Client: The target is a hydrogenase formation chaperone of the HypC/HybG/HupF family from Candidatus Contubernalis alkalaceticus, possibly one domain of it. Such proteins help assemble the metal centre of [NiFe] hydrogenases.
Target sequence: MCLGVPAKVMMINDENRTALVDSFGVSRWVGITLVPDVKEDDYVLIHAGYALEKIDLQDAEGRIKIWEEMLTLEEEL
Starting binder, a 78-residue miniprotein: GPGVDPARQRRVRRDLKRQLRQFRRELLADPSDAEIRALHRRIRRILDRARRERVSARLRRVVEVSFRKFVEIFGLPQ

This is the structural model for those sequences.
């Protein structure tokens, strides 16, 4: 079971096989060797510094909603 | 009950909000499995304190939702 953080691919660096991804307003570079056909605007699951799996838009939207609930992002602290 | 010190309540709420914001930041930093277990202990402590100190119903609900969804997503005990 893949429990990675859902993220959107913002930029690909083919030279070092990494992608800049965004999840919930946090951007980071992750390795993409496990998803070699990934492209900009794809959604992926991130764990331990790597994109593990591409997911389609519908799956991504569902996972993002669950994460938003867990993070209680609608609640100001 | 009667007798709750408003100044203490404000300090407790500030502390809990700070702890919850730190929990959110660490959760979004791609935590390792060991870090997830540490986050589990931390959110449980935050929840226990929110209940014990009888902070506002709104803040208690925020912490409860965070805890419940966290343990559900990661398959952890309540």
């Amino acid at each position: 079971m893949c429990l990675g953080v859902p993220a959107k691919v913002m930029m690909i660096n083919d030279e070092n096989r990494t992608a800049l991804v965004d999840s919930f307003g946090v951007s980071r570079w992750v390795g993409i060797t496990l998803v070699p056909d990934v492209k900009e605007d794809d959604y992926v699951l991130i764990h331990a510094g790597y994109a593990l799996e591409k997911i389609d838009l519908q799956d991504a939207e569902g996972r993002i909603k669950i994460w938003e609930e867990m993070l209680t992002l609608e609640e100001e602290l | 009950g009667p007798g709750v010190d408003p100044a203490r309540q404000r300090r407790v709420r500030r502390d809990l909000k700070r702890q919850l914001r730190q929990f959110r930041r660490e959760l979004l930093a791609d935590p390792s499995d060991a870090e997830i277990r540490a986050l589990h202990r931390r959110i449980r402590r935050i929840l226990d304190r929110a209940r014990r100190e009888r902070v506002s119903a709104r803040l208690r609900r925020v912490v409860e939702v965070s805890f419940r969804k966290f343990v559900e997503i990661f398959g952890l005990p309540q």
Where does the binder sit?

Consultant: Mainly along the target's C-terminal helix. That helix offers a nonpolar strip, including Ile66, Trp67, Met70 and Leu71, bordered by acidic residues such as Glu69 and Glu75, with Leu77 at the chain's end. Beside it lie strand residues Val26 and Arg28 and the loop at Ala48 and Gly49. The binder covers this with helices 1 and 3, plus Asp30 in a loop. All of these structures and effects are computed: a structure prediction model scores the interface, and no experiment has confirmed any of it.

Client: Take a variant with three changes in and just after helix 1: Arg24 to His, Leu28 to Asp and Asp30 to Tyr. What happens?

Consultant: The predicted effect is strongly negative, so the starting design remains the best design so far. There, Arg24 hydrogen-bonds to the target's backbone at Leu71, Thr72 and Glu75, Leu28 lies against the target's Phe24, Val26 and Leu71, and Asp30 bonds to the backbone of Ala48 and Gly49. The variant gives no binding arrangement the model trusts, so its new contacts can't be read. One likely contributor is Asp28, which would put a charge among nonpolar neighbours, but the changes can't be separated.

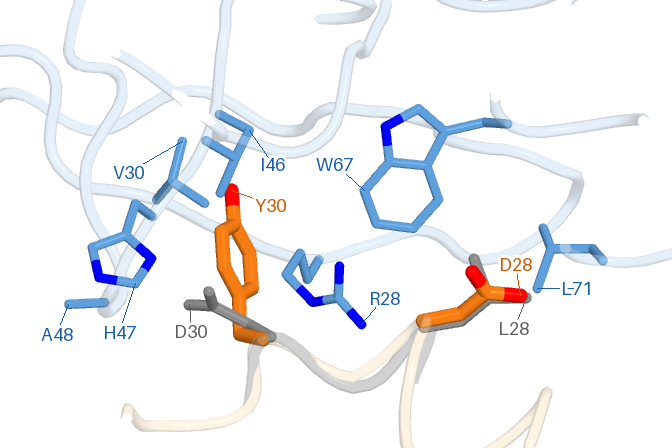
Close-up of Leu28 to Asp and Asp30 to Tyr, old side chains gray, new ones orange and target residues blue, including Arg28, His47, Ala48 and Leu71, with the variant laid onto the earlier design's pose. In every panel, a dashed line is a polar contact in that particular model; the text goes by what most predictions agree on, which may be fewer bonds.

Client: Near the end of helix 3, what does Phe74 to Leu do on its own?

Consultant: It has a strongly negative predicted effect and isn't kept. Phe74 rests against the target's Trp67 in the starting design; with Leu74 the model finds no reliable placement for the binder. Leucine is smaller but still nonpolar, and the contacts don't explain so large a drop.

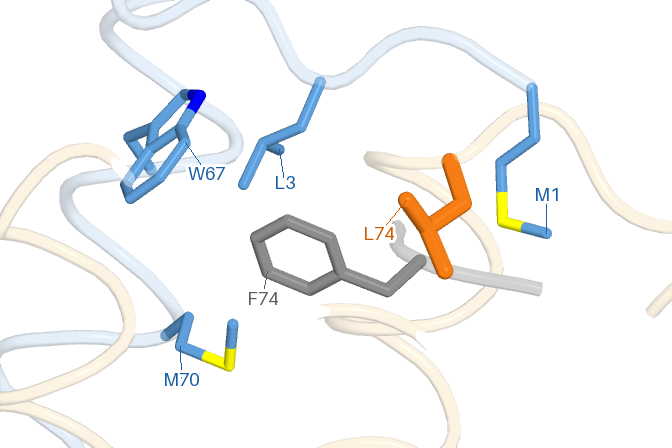
Close-up of Phe74 to Leu, with the target's Met1, Leu3, Trp67 and Met70.

Client: And Val65 to Gly, in the middle of helix 3?

Consultant: Negative, by a plain margin, so Val65 stays. Valine touches the target's Thr72, while Gly65 makes no steady contact. Leu20, Arg21 and Arg24 on helix 1 also lose their contacts with the target's Leu77. The probable reason is that glycine has no side chain to fill the space.

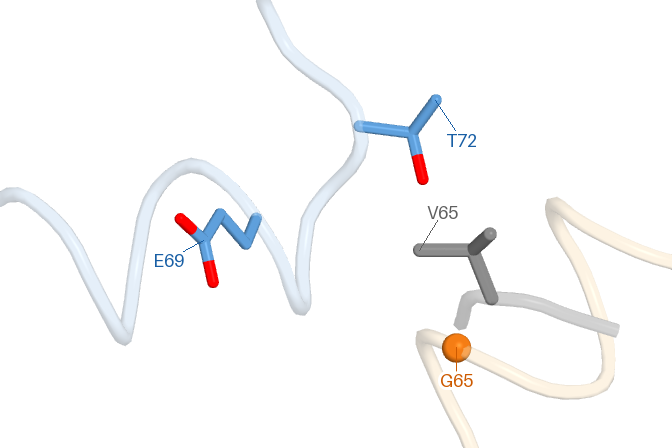
Close-up of Val65 to Gly, with the target's Glu69 and Thr72.

Client: Next is a pair in helix 3: Leu59 to Asp with Ser66 to Thr.

Consultant: Here the predicted effect is positive, and both changes carry forward into the best design so far. Leu59 had no steady target contact, whereas Asp59 sits against Leu77. Ser66 gives up its hydrogen bond to Met70's backbone, and Thr66 only grazes Met70 and Leu73. On helix 1, Lys17 gains a bond to Leu77's backbone. A polar residue may suit position 59 at the edge of the contact, but the pair doesn't show which change helps.

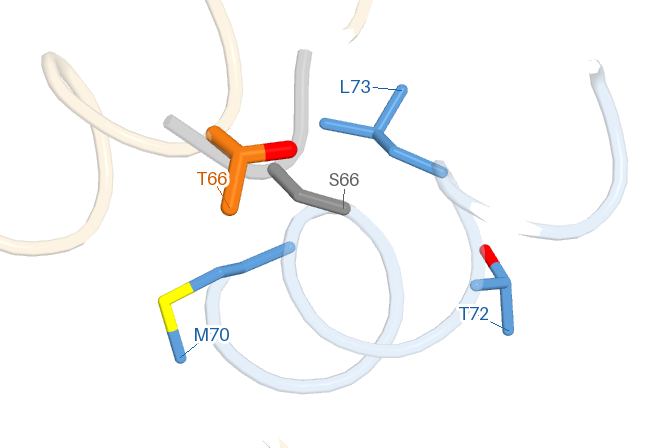
Close-up of Ser66 to Thr, with the target's Met70, Thr72 and Leu73.

Client: Helix 2 has Ile43, which doesn't touch the target. What if it becomes Met?

Consultant: The effect is predicted to be positive, and Met43 joins the best design so far. It makes no steady target contact either. Elsewhere, the binder's Arg21 forms a salt bridge with Glu74, Phe23 reaches Met70 and Val62 reaches Glu76. How a change at 43 would bring this about isn't clear from the contacts.

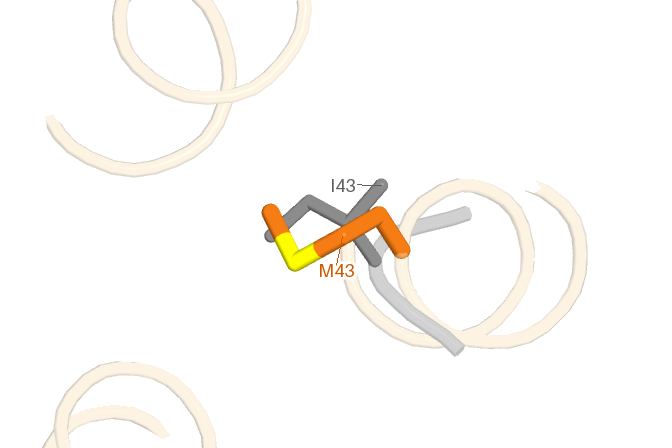
Close-up of Ile43 to Met, with no target residue close enough to be drawn.

Client: Back on helix 1, how does Arg24 to Tyr fare?

Consultant: Its predicted effect is strongly negative, and Arg24 is retained. Arginine lies along Leu71 and hydrogen-bonds to its backbone. Tyr24 isn't short of contacts: it bonds to Met70's backbone and touches Met70, Leu71 and Glu74. What it lacks is a positive charge, which probably matters beside so many glutamates.

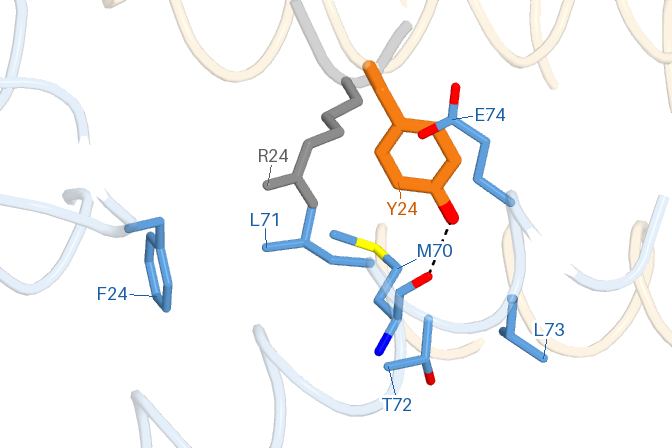
Close-up of Arg24 to Tyr, with the target's Met70, Leu71, Leu73 and Glu74 among the residues drawn.

Client: Now two changes together, Leu20 to Gly in helix 1 and Asp33 to Ser in helix 2.

Consultant: Strongly negative, on prediction, so neither is adopted. Leu20 leans on the target's Glu74, but Gly20 merely brushes Leu73 and Glu74. Asp33 hydrogen-bonds to His47, and Ser33 has no steady contact. Both replacements are smaller and probably fall short of what they need to reach, though the loss can't be divided between them.

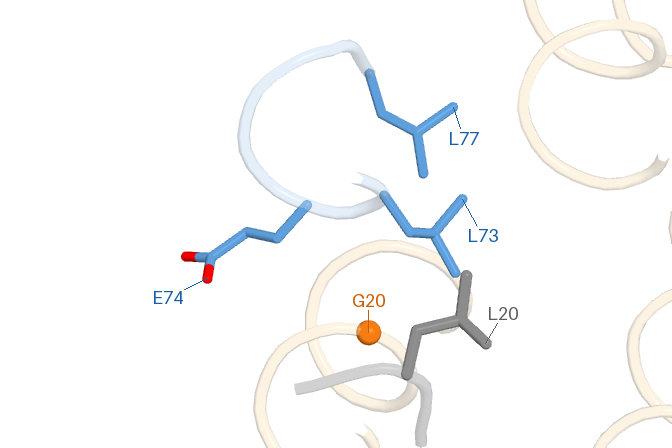
Close-up of Leu20 to Gly, with the target's Leu73, Glu74 and Leu77.

Client: Lys17 to Gln and Asp59 to Thr both sit near the target's C-terminus. What do they do as a pair?

Consultant: The predicted effect is neutral, and the best design so far keeps Lys17 and Asp59. Gln17 reproduces lysine's hydrogen bonds to the backbone of Glu74 and Leu77, and Thr59 still meets Leu77, as Asp59 does. Arg58 and Val62 lose contact with Glu76. Both new side chains are polar like the old ones, which may be why so little changes.

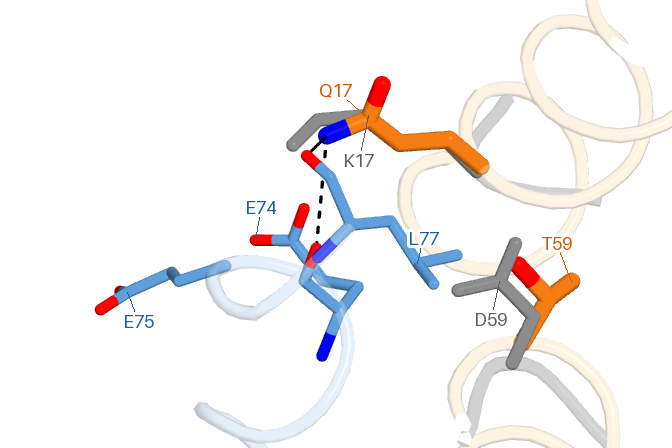
Close-up of Lys17 to Gln and Asp59 to Thr, with the target's Glu74, Glu75 and Leu77.

Client: Suppose two tyrosines go in, Leu27 to Tyr on helix 1 and Phe74 to Tyr on helix 3.

Consultant: That variant has a strongly negative predicted effect and is dropped. Leu27 sits against the target's Trp67 and Met70, and Phe74 against Leu3 and Trp67. With both tyrosines, the model reaches no dependable complex. Adding polar hydroxyls to nonpolar surroundings may be the problem, but the pair leaves open which one does the harm.

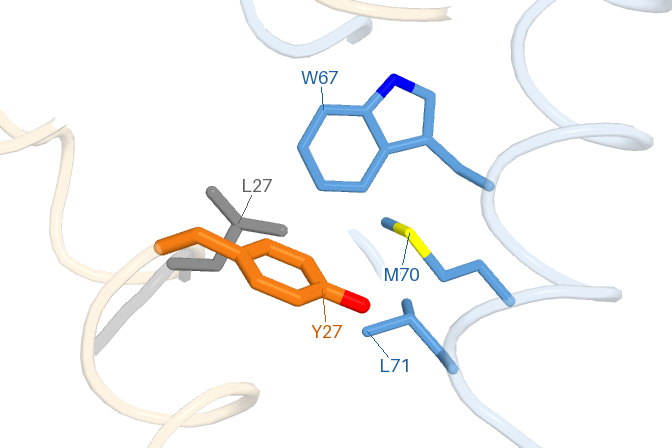
Close-up of Leu27 to Tyr, with the target's Trp67, Met70 and Leu71.

Client: What about helix 3 with Asp59 to Leu and Glu72 to Gln?

Consultant: The prediction is strongly negative, so Asp59 and Glu72 remain. Leu59 still touches Leu77, and position 72 has no steady target contact before or after. Contacts fade elsewhere: Arg13 with Leu77, Phe23 with Met70 and Asp30 with the target's Arg28. Losing a polar side chain at 59 may contribute, but the contacts don't account for the size of the drop.

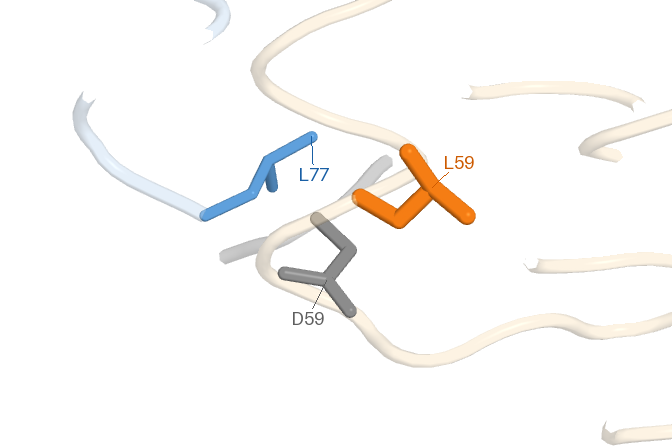
Close-up of Asp59 to Leu, with the target's Leu77.

Client: Position 24 again, this time Arg24 to Gln, along with Pro31 to Asn in the loop.

Consultant: A negative predicted effect, plain rather than large, and neither change is kept. Gln24 holds on to Leu71 and its backbone, and adds hydrogen bonds to Met70's backbone and to Glu74. Asn31, like Pro31, makes only faint contact near His47. Phe23 loses Met70, and Leu28 loses Val26. Glutamine is polar but uncharged, so the missing positive charge is a plausible reason, with Asn31 not ruled out.

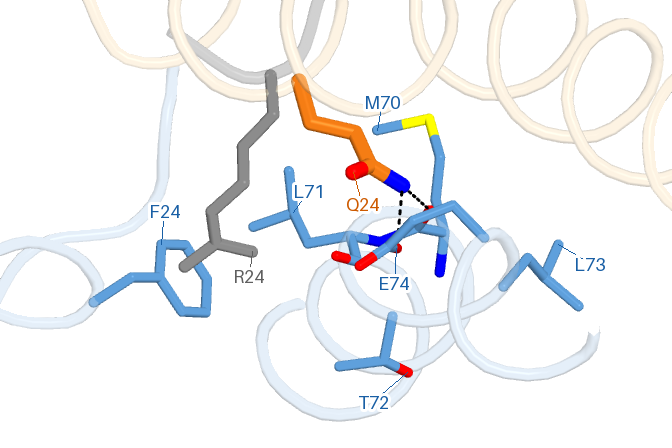
Close-up of Arg24 to Gln, with the target's Met70, Leu71, Leu73 and Glu74 among the residues drawn.

Client: Then a triple: Arg24 to Lys, Phe67 to Tyr and Phe74 to Leu.

Consultant: The predicted effect is positive, and all three changes enter the best design so far. Lys24 keeps arginine's contact with Leu71 and the hydrogen bond to its backbone, along with the positive charge. Position 67 has no steady target contact either way. Leu74 trades Trp67 for Met1 and keeps Leu3, while Leu27 and Ile36 now reach Leu3 as well. Leu74 came out strongly negative alone in the starting design, so its effect seems to depend on the rest of the binder. The gain can't be assigned to any one change.

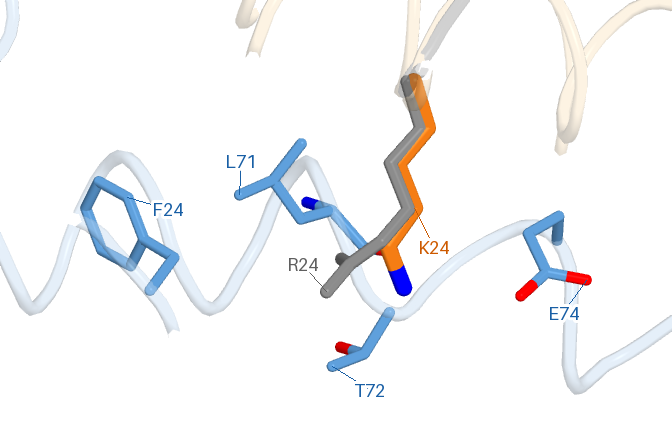
Close-up of Arg24 to Lys, with the target's Phe24, Leu71, Thr72 and Glu74.

Client: On helix 2, does Asp33 to Asn matter?

Consultant: Hardly: the predicted effect is neutral, and Asp33 stays in place. Asn33 keeps the hydrogen bond to the target's His47, which suggests that a negative charge isn't essential here. Gln78, at the binder's end, picks up contacts with Leu3 and Gly4, without a clear benefit.

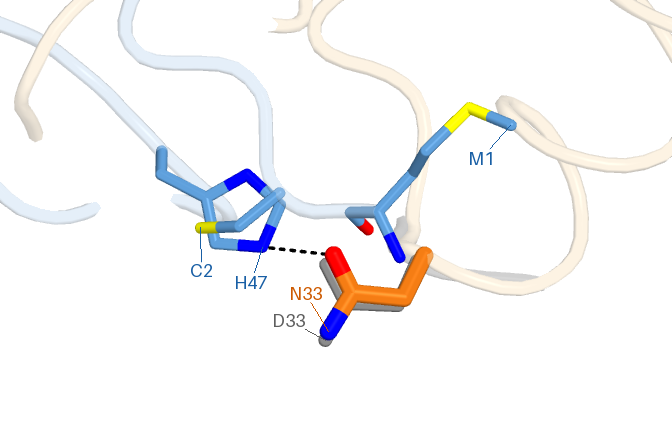
Close-up of Asp33 to Asn, with the target's Met1, Cys2 and His47.

Client: Phe70 to Tyr, on helix 3, adds just a hydroxyl. What does that do?

Consultant: It turns the prediction strongly negative, so Phe70 is kept. Both side chains lie against the target's Met70. With Tyr70, Lys24 gains a salt bridge with Glu74, but Phe23 loses Met70, Leu27 loses Leu3 and Val62 loses Leu73. The extra polarity probably sits poorly against this nonpolar surface.

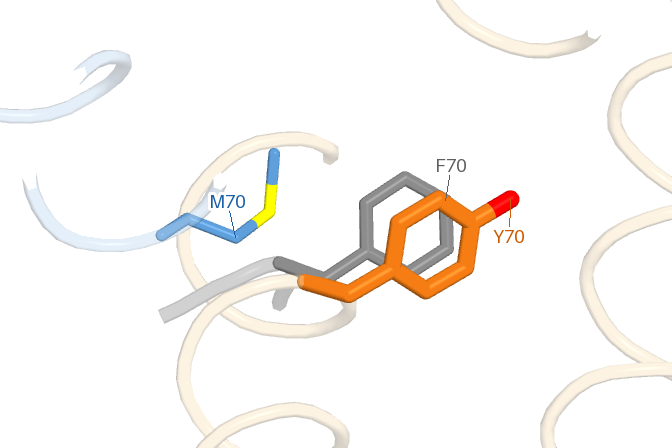
Close-up of Phe70 to Tyr, with the target's Met70.

Client: Helix 3 once more, with Asp59 to Leu, Thr66 to Val and Ile73 to Met.

Consultant: Another strongly negative predicted effect, and none of the three is taken up. Leu59 has only a faint hold on Leu77. Val66 gains Leu73, and Met73 keeps Ile66, Trp67 and Met70 while adding Leu3. Against that, Arg13 loses Leu77 and Phe23 loses Met70. Local contacts at 66 and 73 improve, so they don't explain the result; the loss of polarity at 59 is one candidate.

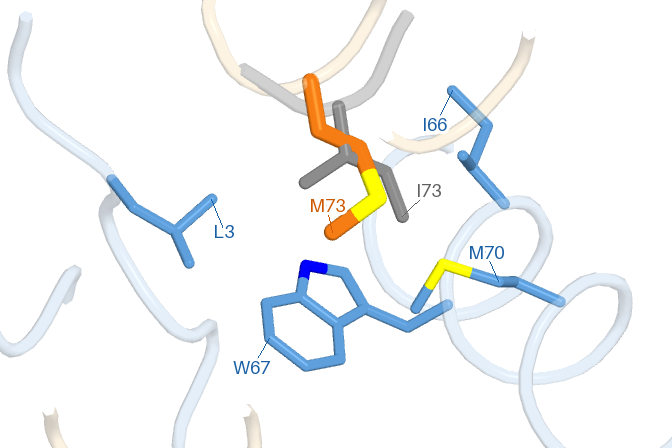
Close-up of Ile73 to Met, with the target's Leu3, Ile66, Trp67 and Met70.

Client: What comes of Leu28 to Tyr, Asp30 to His and Arg58 to Lys together?

Consultant: The predicted effect is strongly negative, and all three original residues stay. Tyr28 gains Trp67 but gives up Val26 and the hydrogen bond from Leu28's own backbone to the target's Arg28. His30 loses Asp30's bonds to the backbone of Ala48 and Gly49, turning to Val5 and Arg28 instead. Lys58 swaps arginine's salt bridge with Glu76 for a bond to that residue's backbone. Losing aspartate's negative charge near Arg28 may hurt, but no single change can be blamed.

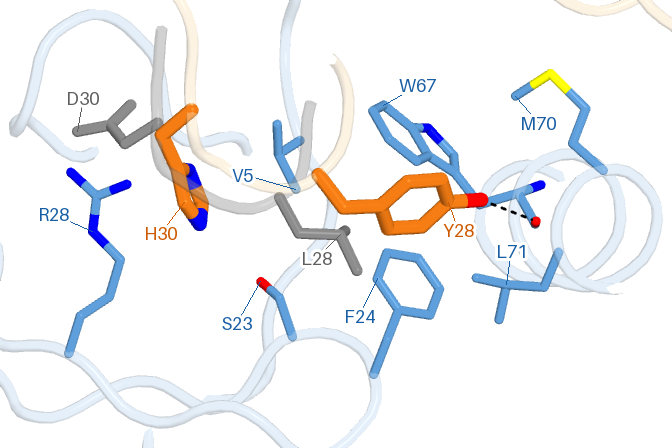
Close-up of Leu28 to Tyr and Asp30 to His, with the target's Val5, Arg28, Trp67 and Leu71 among the residues drawn.

Client: And Arg13 to Met, Lys17 to Ile and Lys69 to Arg?

Consultant: Strongly negative again by prediction, so the best design so far is unchanged. Met13 and Ile17 still touch Leu77, but Ile17 can't make lysine's hydrogen bond to Leu77's backbone. Arg69 keeps the salt bridge with Glu69 and adds Ile66. Removing two positive charges near the acidic end of the target is the likelier cause, though the trio isn't separated.

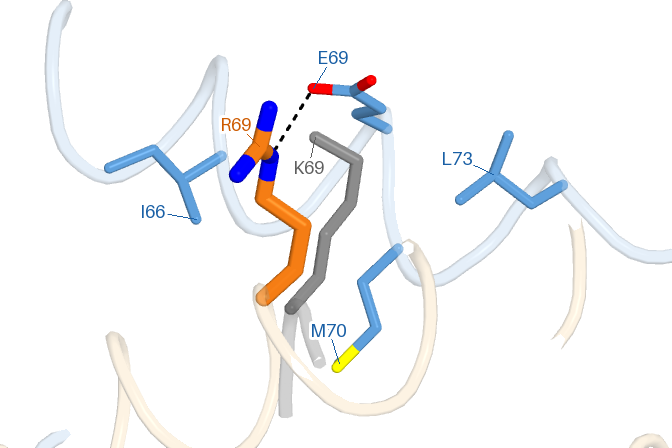
Close-up of Lys69 to Arg, with the target's Ile66, Glu69, Met70 and Leu73.

Client: Which design comes out on top, and what does this target want from a binder?

Consultant: The best overall is the one carrying Lys24, Met43, Asp59, Thr66, Tyr67 and Leu74, predicted to be far better than the start.
Final binder sequence: GPGVDPARQRRVRRDLKRQLRQFKRELLADPSDAEIRALHRRMRRILDRARRERVSARDRRVVEVTYRKFVEILGLPQ

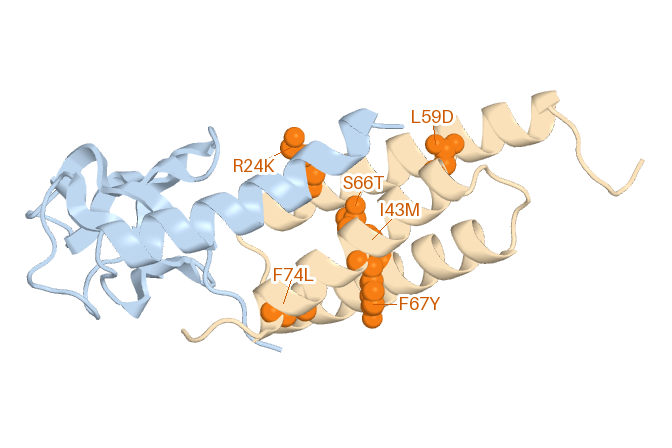
The whole final complex, target pale blue and binder pale orange, with the side chains that differ from the start as orange spheres.

Consultant: The predictions favor a nonpolar core with charged and polar groups around it. Leu27, Leu28, Phe70 and Ile73 cover the strip around Trp67, Met70 and Leu71. Tyrosine is disfavored at 70, where it was tried alone, and came only in failing combinations at 27 and 28. Val65 needs its side chain, since glycine alone does worse. At 74, leucine works in the final design but not in the starting one, so test it in context.

Around that core, position 24 favors a positive charge: arginine and lysine do well, tyrosine fails alone, and glutamine and histidine fail in company. Lys17 should stay able to bond to Leu77's backbone; glutamine seems tolerated, while isoleucine appeared only in a failing trio. Arg58 and Lys69 pair with Glu76 and Glu69. Asp30 is best left alone, and Asp33 can become asparagine if the bond to His47 survives. At 59, aspartate or threonine looks safer than leucine, though leucine's failures always came with other changes. Met43 helps for reasons the contacts don't show.

What to avoid, then, is polar groups against the nonpolar strip, lost positive charge beside the glutamates, and side chains too small to reach the target.